Biochemist: The target is a resolvase/invertase-type recombinase catalytic domain from Myxococcota, possibly part of a larger protein, and we start from an 85-residue minibinder.

Target: MDPVWQRLWLRCQQHDWQSLAFIGSSKRDPDGVLEIAHGMARLASELGQELTVFDARNLGLKDMGRMLAQIQSITSRGKRCIVVLKLVTENATTVPMAQNVDAALLGVFIGETSVIAASRTVDEVGRPKFLGSVVLNASLAK

Starting binder: SEIEKLSKALLKALSGPNAKAGMDWDGDGLAKLIKLLNKYYKKAKKGKFDEEAREEFIEELEELADEMSDEYDDFFDDILDKLEN

Folding the sequences together gives this model.
């Protein structure tokens, strides 16, 4: 088990949440945040806990109500979930989804994320939602 | 050349498929981290990460590491180790 994942898990556990948004701050690497979410789910499984991952990066407004109902069904049973969202300027549902879950983490991509994009994400979602950030290595450019 | 070697070393230290995770106590720390990494990453992409830039980067990185959560220690240590080798 990678120590970085254990520390991320333990830091998140210091807060009461059942639904947690992972929000990307770069247009170019939306899959990196999803990989983090799956890593957390694998760690939770190894610890005997169920953690459902929702990929909401391309969620349309018409489907938002259904996904929130699915989230509520999980959390009402005392289970946890992660909701993966893309950059706030790339999907209109990112802000309302993040505001309707318990907490958020900001995904930061080295070489891709601008300060402006990161700041806008935190400001639009609401700074009190954020437990912190996850820093991701940039992919090597060809 | 020495500049080319240093530039490639930084690009390698800051790149790859591996996630580095950390929690941020303060939005100022996150903004400083983004600015610092982007600044020197861009220099390295242009092949302009010379020994002076390397010394400045290490100094700024260590100062920032002192300000940020110890959860970032593995992230900072990994970068520093790769630059020393």
């Amino acid at each position: 088990m990678d120590p970085v994942w254990q520390r991320l898990w333990l830091r998140c556990q210091q807060h009461d949440w059942q639904s947690l948004a992972f929000i990307g701050s770069s247009k170019r690497d939306p899959d990196g945040v999803l990989e983090i979410a799956h890593g957390m789910a694998r760690l939770a499984s190894e610890l005997g806990q169920e953690l459902t991952v929702f990929d909401a990066r391309n969620l349309g407004l018409k489907d938002m109500g259904r996904m929130l109902a699915q989230i509520q069904s999980i959390t009402s049973r005392g289970k946890r979930c992660i909701v993966v969202l893309k950059l706030v300027t790339e999907n209109a549902t990112t802000v309302p989804m993040a505001q309707n879950v318990d907490a958020a983490l900001l995904g930061v991509f080295i070489g891709e994320t601008s300060v402006i994009a990161a700041s806008r994400t935190v400001d639009e979602v609401g700074r009190p939602k954020f437990l912190g950030s996850v820093v991701l290595n940039a992919s090597l450019a060809k | 050349s020495e500049i080319e070697k240093l530039s490639k070393a930084l690009l390698k230290a800051l790149s790859g498929p591996n996630a580095k995770a950390g929690m941020d106590w303060d939005g100022d720390g996150l903004a400083k981290l983004i600015k610092l990494l982007n600044k020197y990453y861009k220099k390295a992409k242009k092949g302009k990460f010379d020994e002076e830039a390397r010394e400045e980067f290490i100094e700024e990185l260590e100062e920032l590491a002192d300000e940020m959560s110890d959860e970032y220690d593995d992230f900072f240590d990994d970068i520093l180790d790769k630059l020393e080798n």

Where is the site?

Structural biologist: It spans the target's N-terminal helix, the strand around V135, the loop around G111 and the helix carrying V115. All the structures, and every gain, loss or tie we discuss, are computed rather than measured.

Biochemist: Binder Y41, in helix 2, rests against target G111 and A138, while E71, in helix 4, forms a salt bridge with target R11. If we make Y41T and E71V, do we lose affinity?

Structural biologist: Yes, predicted affinity falls, so the starting design remains the current lead. The variant cannot be placed reliably on the target. Losing the aromatic ring, the negative charge or both could be responsible.

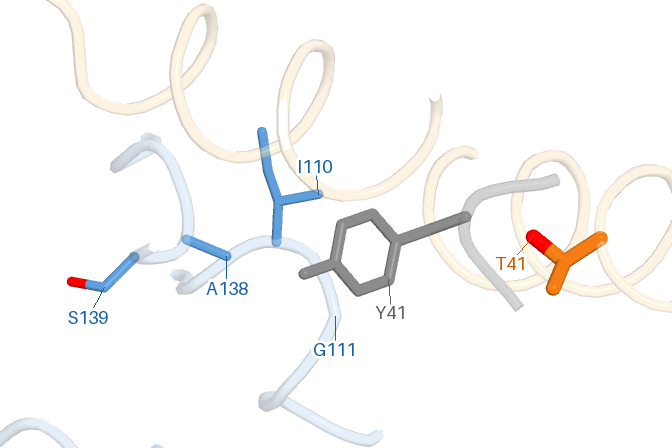
Y41T near target I110, G111 and A138, overlaid on the earlier pose, with the old side chain gray, the new one orange and target residues blue. Dashes in these pictures mark polar contacts in a single prediction; a bond that most other predictions lack is treated as absent in the text.

Biochemist: In helix 2, L33 grazes target V135, and N38 hydrogen-bonds to the backbone of target G111 and T113. Do L33M and N38M make the association less stable?

Structural biologist: Yes, much less stable in the prediction, with no trustworthy binding arrangement. Methionine cannot reproduce the amide's hydrogen bonds, which makes N38M a suspect, though L33M may contribute.

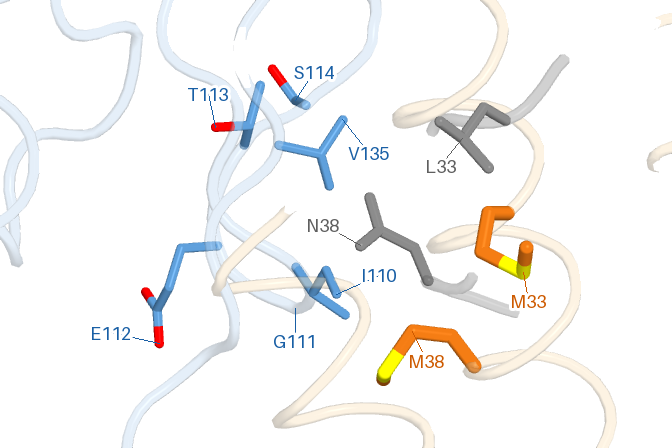
N38M and L33M overlaid on the earlier pose, near target G111, T113 and V135.

Biochemist: On the binder's strand, K20 and G22 lightly touch the target strand around V135. In helix 2, G27 brushes target R127. Would a K20E, G22A, G27M variant be preferred over the current lead?

Structural biologist: Yes, it is predicted to bind better and becomes the current lead. E20 forms salt bridges with target R7 and R11, and the backbones of E20 and A22 hydrogen-bond to target V135 and S133. M27 lies against target A118 and S119, while binder A31 reaches target V115. Charge matching, strand pairing and added packing could each help.

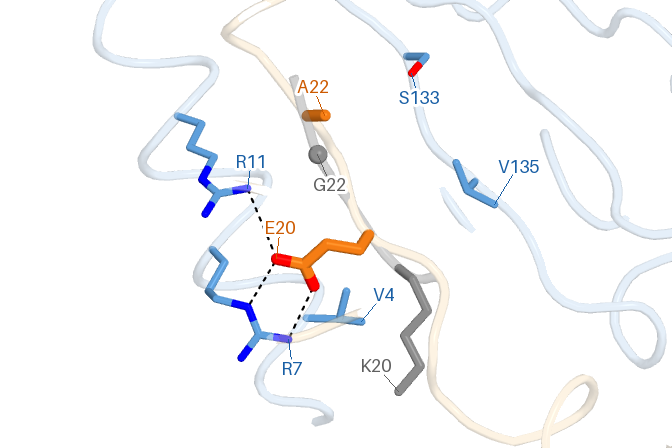
K20E and G22A with target R7, R11, S133 and V135, the old binder overlaid on the new pose.

Biochemist: W25, in a binder loop, sits against target L106, V122, G132 and S133. With W25F, would you call the binder stronger or weaker?

Structural biologist: Stronger, by prediction, and we carry it forward. F25 keeps those neighbors, adds target R127 and F130, and makes a backbone hydrogen bond to R127, although binder L30 leaves target V108. The smaller ring probably fits this largely hydrophobic pocket better.

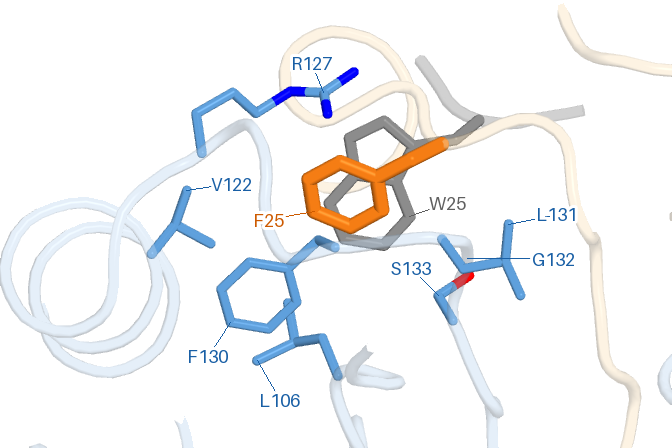
W25F among target L106, V122, R127 and F130.

Biochemist: A19, on the strand, touches target L136. I34, in helix 2, contacts target V108 and T113 through V115, and E71 now has a backbone hydrogen bond with target R11. Where does A19L, I34L, E71M land relative to the current lead?

Structural biologist: Below it in predicted binding. L19 meets target L8 instead, L34 loses target S114, and M71 keeps the backbone bond but has no charge. Either altered packing or weaker attraction to the arginine could explain it.

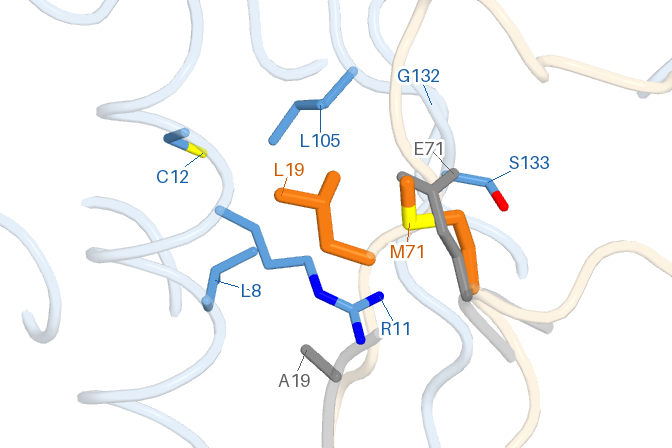
A19L and E71M with target L8, R11 and C12, the old binder overlaid on the new pose.

Biochemist: Besides E71's bond to target R11, helix 4 offers D74, in marginal contact with target R7 and R11. Do E71Q and D74L cost us affinity?

Structural biologist: Yes, computed affinity drops. Q71 has no lasting target contact, L74 leans on R7, and binder F25 loses target L106. Removing two negative charges beside arginines plausibly outweighs the leucine's new packing.

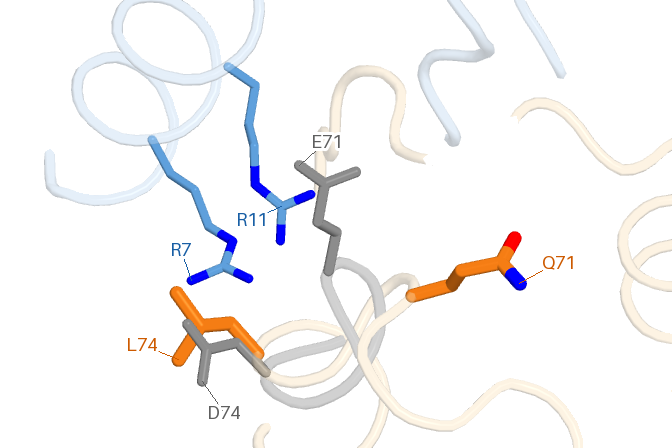
D74L and E71Q beside target R7 and R11.

Biochemist: A31, in helix 2, touches target V115, and F75, in helix 4, covers target I110 and V135. Do A31I and F75M destabilize the association?

Structural biologist: Yes, the modelled association becomes less stable. I31 still meets V115, while M75 keeps V135 but loses I110. A flexible chain may cover this surface less well than a ring, though A31I could share the blame.

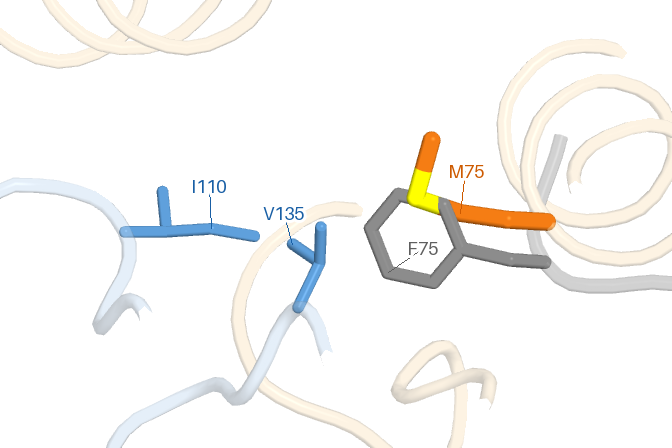
F75M with target I110 and V135.

Biochemist: A19 touches target L136, and F25 occupies the pocket around target L106, V122 and F130. Would A19S with F25Y be preferred over the current lead?

Structural biologist: No, the current lead is predicted to bind far better. S19 makes only glancing contacts. Y25 keeps target V122, G132 and the backbone bond to R127, but loses the rest of its packing, even as binder L30 regains target V108. The pocket may not accommodate a hydroxyl.

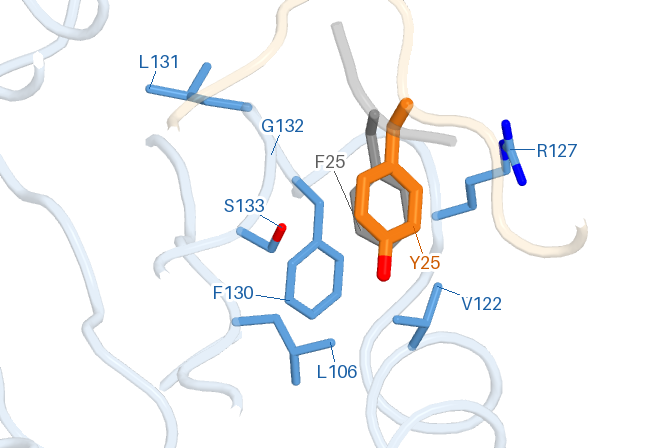
F25Y among target L106, V122, F130 and G132.

Biochemist: Suppose F25Y, in that same pocket, comes with D74Q, at the aspartate skirting target R7 and R11. Stronger or weaker?

Structural biologist: Much weaker, the prediction says. Y25 loses the same packing, and Q74 lies against R7. Large losses with different partner mutations point toward the tyrosine, although neither variant isolates it.

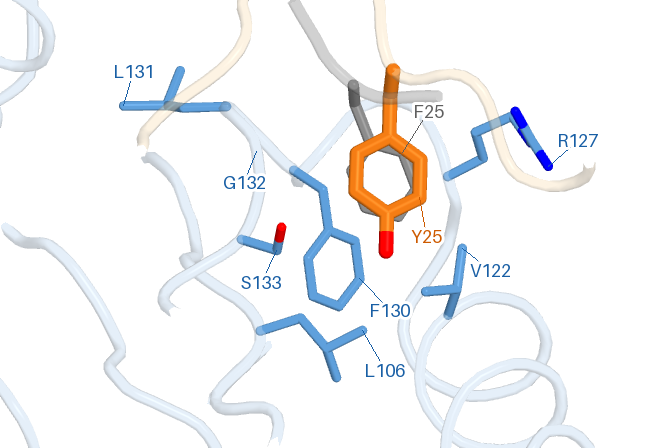
F25Y with target L106, R127, F130 and S133.

Biochemist: Back in helix 2, A31 meets target V115 and L33 skims target V135. Where does A31S with L33G land?

Structural biologist: Below the current lead in computed affinity. S31 retains V115, but G33 has no persistent target contact. Both residues favor a helix less than those they replace, so the cost may lie partly within the binder.

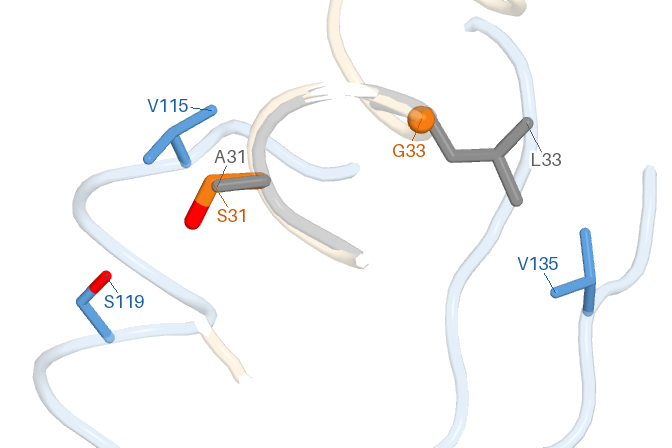
A31S and L33G with target V115, S119 and V135.

Biochemist: A19 sits against target L136, and N38 bonds to the backbone of target G111 and T113. If we make A19W and N38F, do we lose affinity?

Structural biologist: Yes, predicted affinity falls sharply. W19 keeps L136 and adds target V4, but F38 merely rests on G111. Binder Y41 leaves G111 for target L140 and R28. As with N38M, losing the amide's hydrogen bonds is a likely cause, though the bulky tryptophan may also matter.

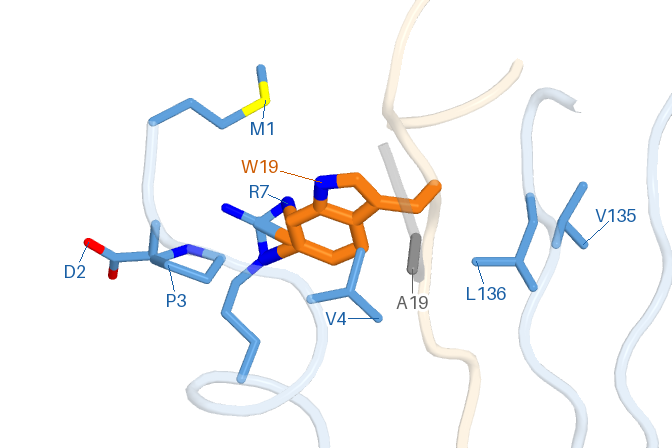
A19W near target V4, R7 and L136.

Biochemist: A21, on the strand, touches target L8 and makes a backbone hydrogen bond to target R11. Does A21W make the association less stable?

Structural biologist: Yes, less stable as modelled. W21 reaches target R11, C12, H15, L131 and G132 and bonds to the L131 backbone, and binder D78 gains a salt bridge with target R7. However, the original contacts at position 21 go, and binder F25 loses target L106. The large ring probably disturbs the fit despite touching more.

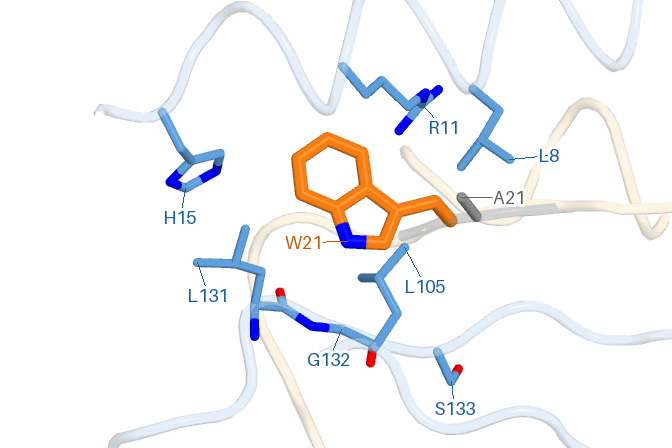
A21W among target L8, R11, H15 and L131.

Biochemist: A22 pairs backbone to backbone with target S133, and A31 touches target V115. Would A22I with A31G be preferred?

Structural biologist: No, predicted binding favors the current lead. I22 keeps the pairing, G31 nearly loses V115, and binder L30 trades S133 for target V108. The missing methyl at 31 or extra bulk at 22 might be responsible.

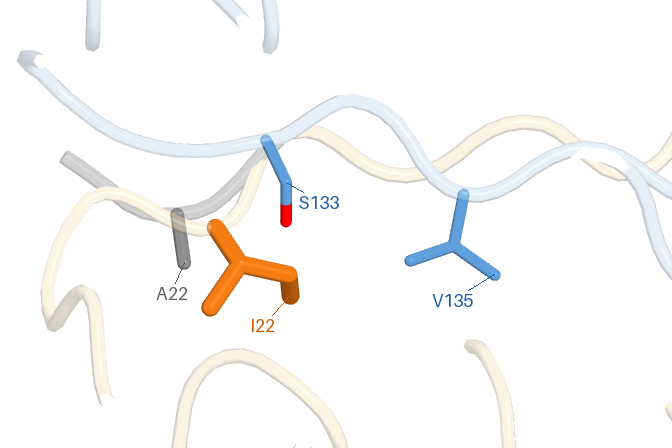
A22I beside target S133 and V135.

Biochemist: N18, in the loop before the strand, has a backbone bond with target N137, and F75 covers target I110 and V135. Would you call N18E with F75Y stronger or weaker?

Structural biologist: Far stronger in the prediction, so this becomes the current lead. E18 keeps the backbone bond, adds another hydrogen bond to N137 and touches target M1. Y75 gives up I110, keeps V135 and also hydrogen-bonds to N137. Elsewhere, binder A13 bonds to N137, F25 pairs with the target L131 backbone, and L33 settles against V135. The polar network around N137 probably helps, but neither mutation can take sole credit.

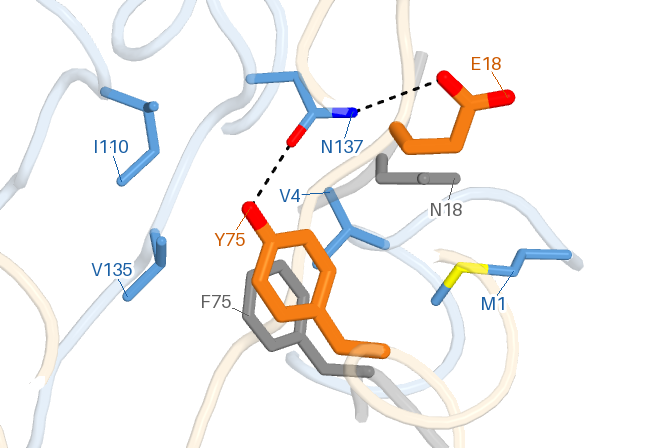
N18E and F75Y with target M1, I110, V135 and N137.

Biochemist: D24, in the loop after the strand, only brushes target L131 and G132. Where does D24M land?

Structural biologist: Far below the current lead in predicted binding. M24 gains a backbone bond with target S133, but binder A13, G16 and E18 lose links to target N137, A138 and M1, respectively. Local contacts don't explain this; perhaps the aspartate shapes the loop and keeps the strand aligned.

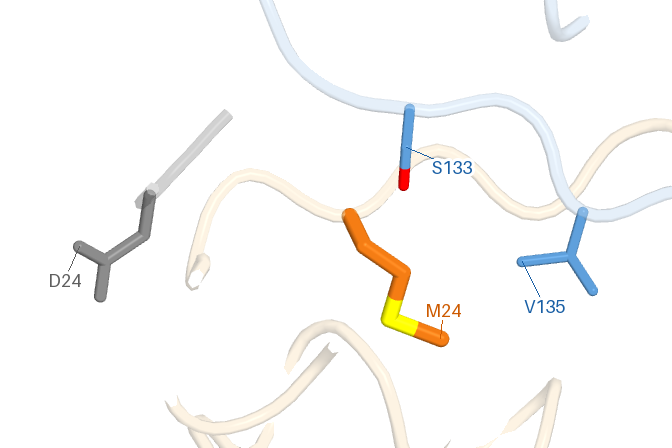
D24M near target S133 and V135, the old binder overlaid on the new pose.

Biochemist: L14, in helix 1, has a backbone bond with target A138. A21 contacts target L8 and R11, and L30, in helix 2, touches target S133. Do L14T, A21M and L30T cost affinity?

Structural biologist: Yes, computed affinity drops steeply, and the binder shifts position. Both threonines make only faint contact, while M21 meets target R11, C12 and L105. Binder P17 finds new neighbors, including target V4 and W5, but A13, S15 and G16 lose their holds on the target's tail. Bulk at 21 may again disturb the fit, and replacing the leucines may loosen the binder's fold.

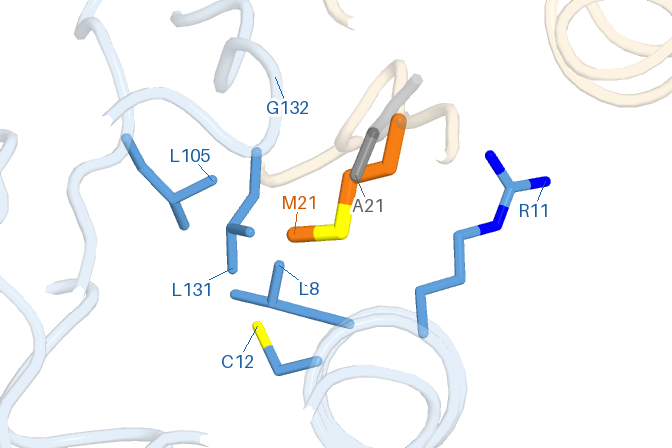
A21M with target R11, C12 and L105, the old binder overlaid on the new pose.

Biochemist: E20 forms salt bridges with target R7 and R11, M27 touches target A118 and S119, and Y75 contacts target V135 and bonds to N137. Do E20K, M27P and Y75F destabilize the association?

Structural biologist: Yes, its predicted stability falls greatly. K20 keeps its backbone bond to V135 but puts positive charge near R7. P27 touches target R127 instead, and F75 regains target I110 while losing N137. Binder A13 loses N137 too. Repulsion, lost packing and the missing hydroxyl could all contribute.

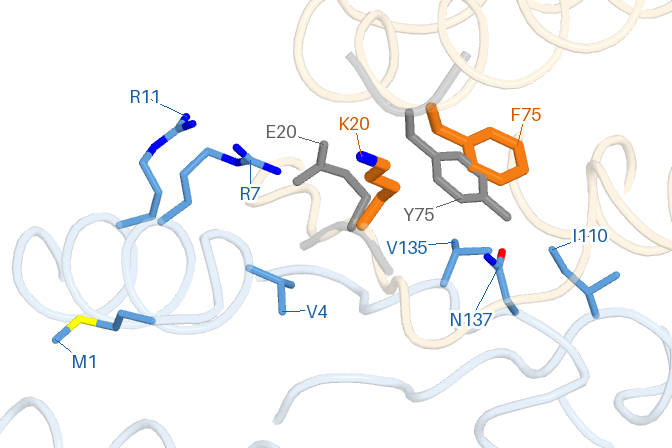
E20K and Y75F with target R7, R11, V135 and N137.

Biochemist: Take L14, bonded to the target A138 backbone, E20, paired with target R7 and R11, and L30, against target S133. Would L14A, E20K, L30V be preferred?

Structural biologist: No, the current lead is expected to bind far better. The variant has no dependable pose, so its contacts can't be read. Lysine facing arginines is again a plausible cause, alongside the shortened hydrophobic side chains.

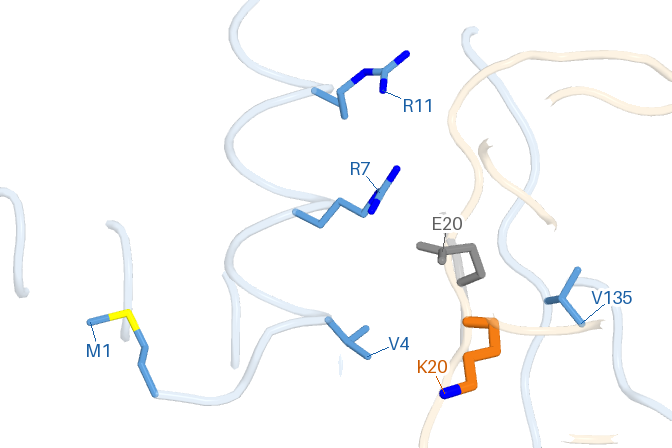
E20K near target R7, R11 and V135.

Biochemist: In the current lead, E71 lies against target R11 and forms a salt bridge with it. Is E71R stronger or weaker?

Structural biologist: Much weaker, by prediction. R71 puts like charges together, and binder A13 and E18 lose bonds to target N137, despite some new packing on target V108 and I110. Repulsion probably unsettles the interface. Every variant replacing E71 fares worse, consistent with a preference for an acid here.

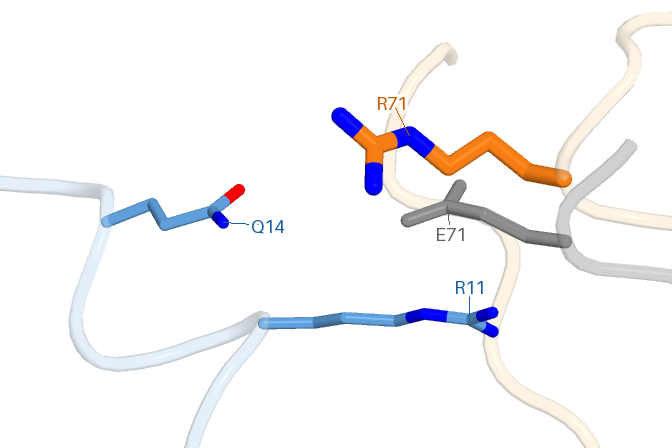
E71R beside target R11 and Q14.

Biochemist: Which design comes out best overall?

Structural biologist: The one carrying N18E, K20E, G22A, W25F, G27M and F75Y. It is predicted to bind far better than the start, with a confidently modelled interface.

Final binder: SEIEKLSKALLKALSGPEAEAAMDFDMDGLAKLIKLLNKYYKKAKKGKFDEEAREEFIEELEELADEMSDEYDDYFDDILDKLEN

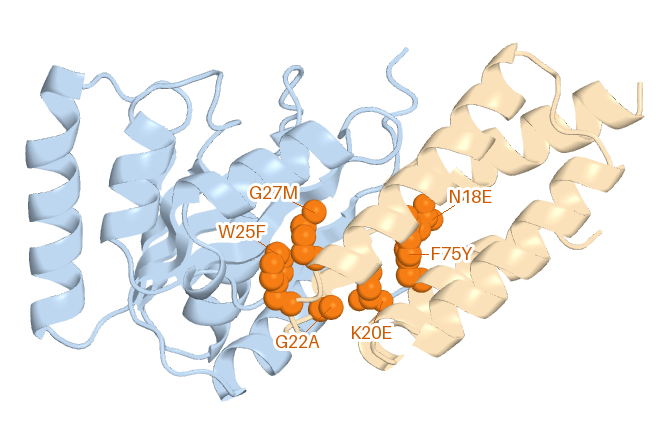
The final complex, with the target pale blue, the binder pale orange and side chains that differ from the start as orange spheres.

Biochemist: What does this target want from a binder?

Structural biologist: The predictions favor a binder strand paired with target S133 and V135, with small side chains at binder positions 19, 21 and 22. They favor glutamates at 20 and 71 facing target R7 and R11, and hydrogen-bonding groups at 18 and 75 around target N137. On the binder, F25 fills the hydrophobic pocket, M27, A31 and I34 supply nonpolar packing around the target's V115 helix, and N38's amide holds the target's G111 loop.

They disfavor positive charge near the arginines, bulk at 21 and replacing D24. Tyrosine at 25 and hydrophobic replacements for N38 also look costly, though those appear only alongside other mutations.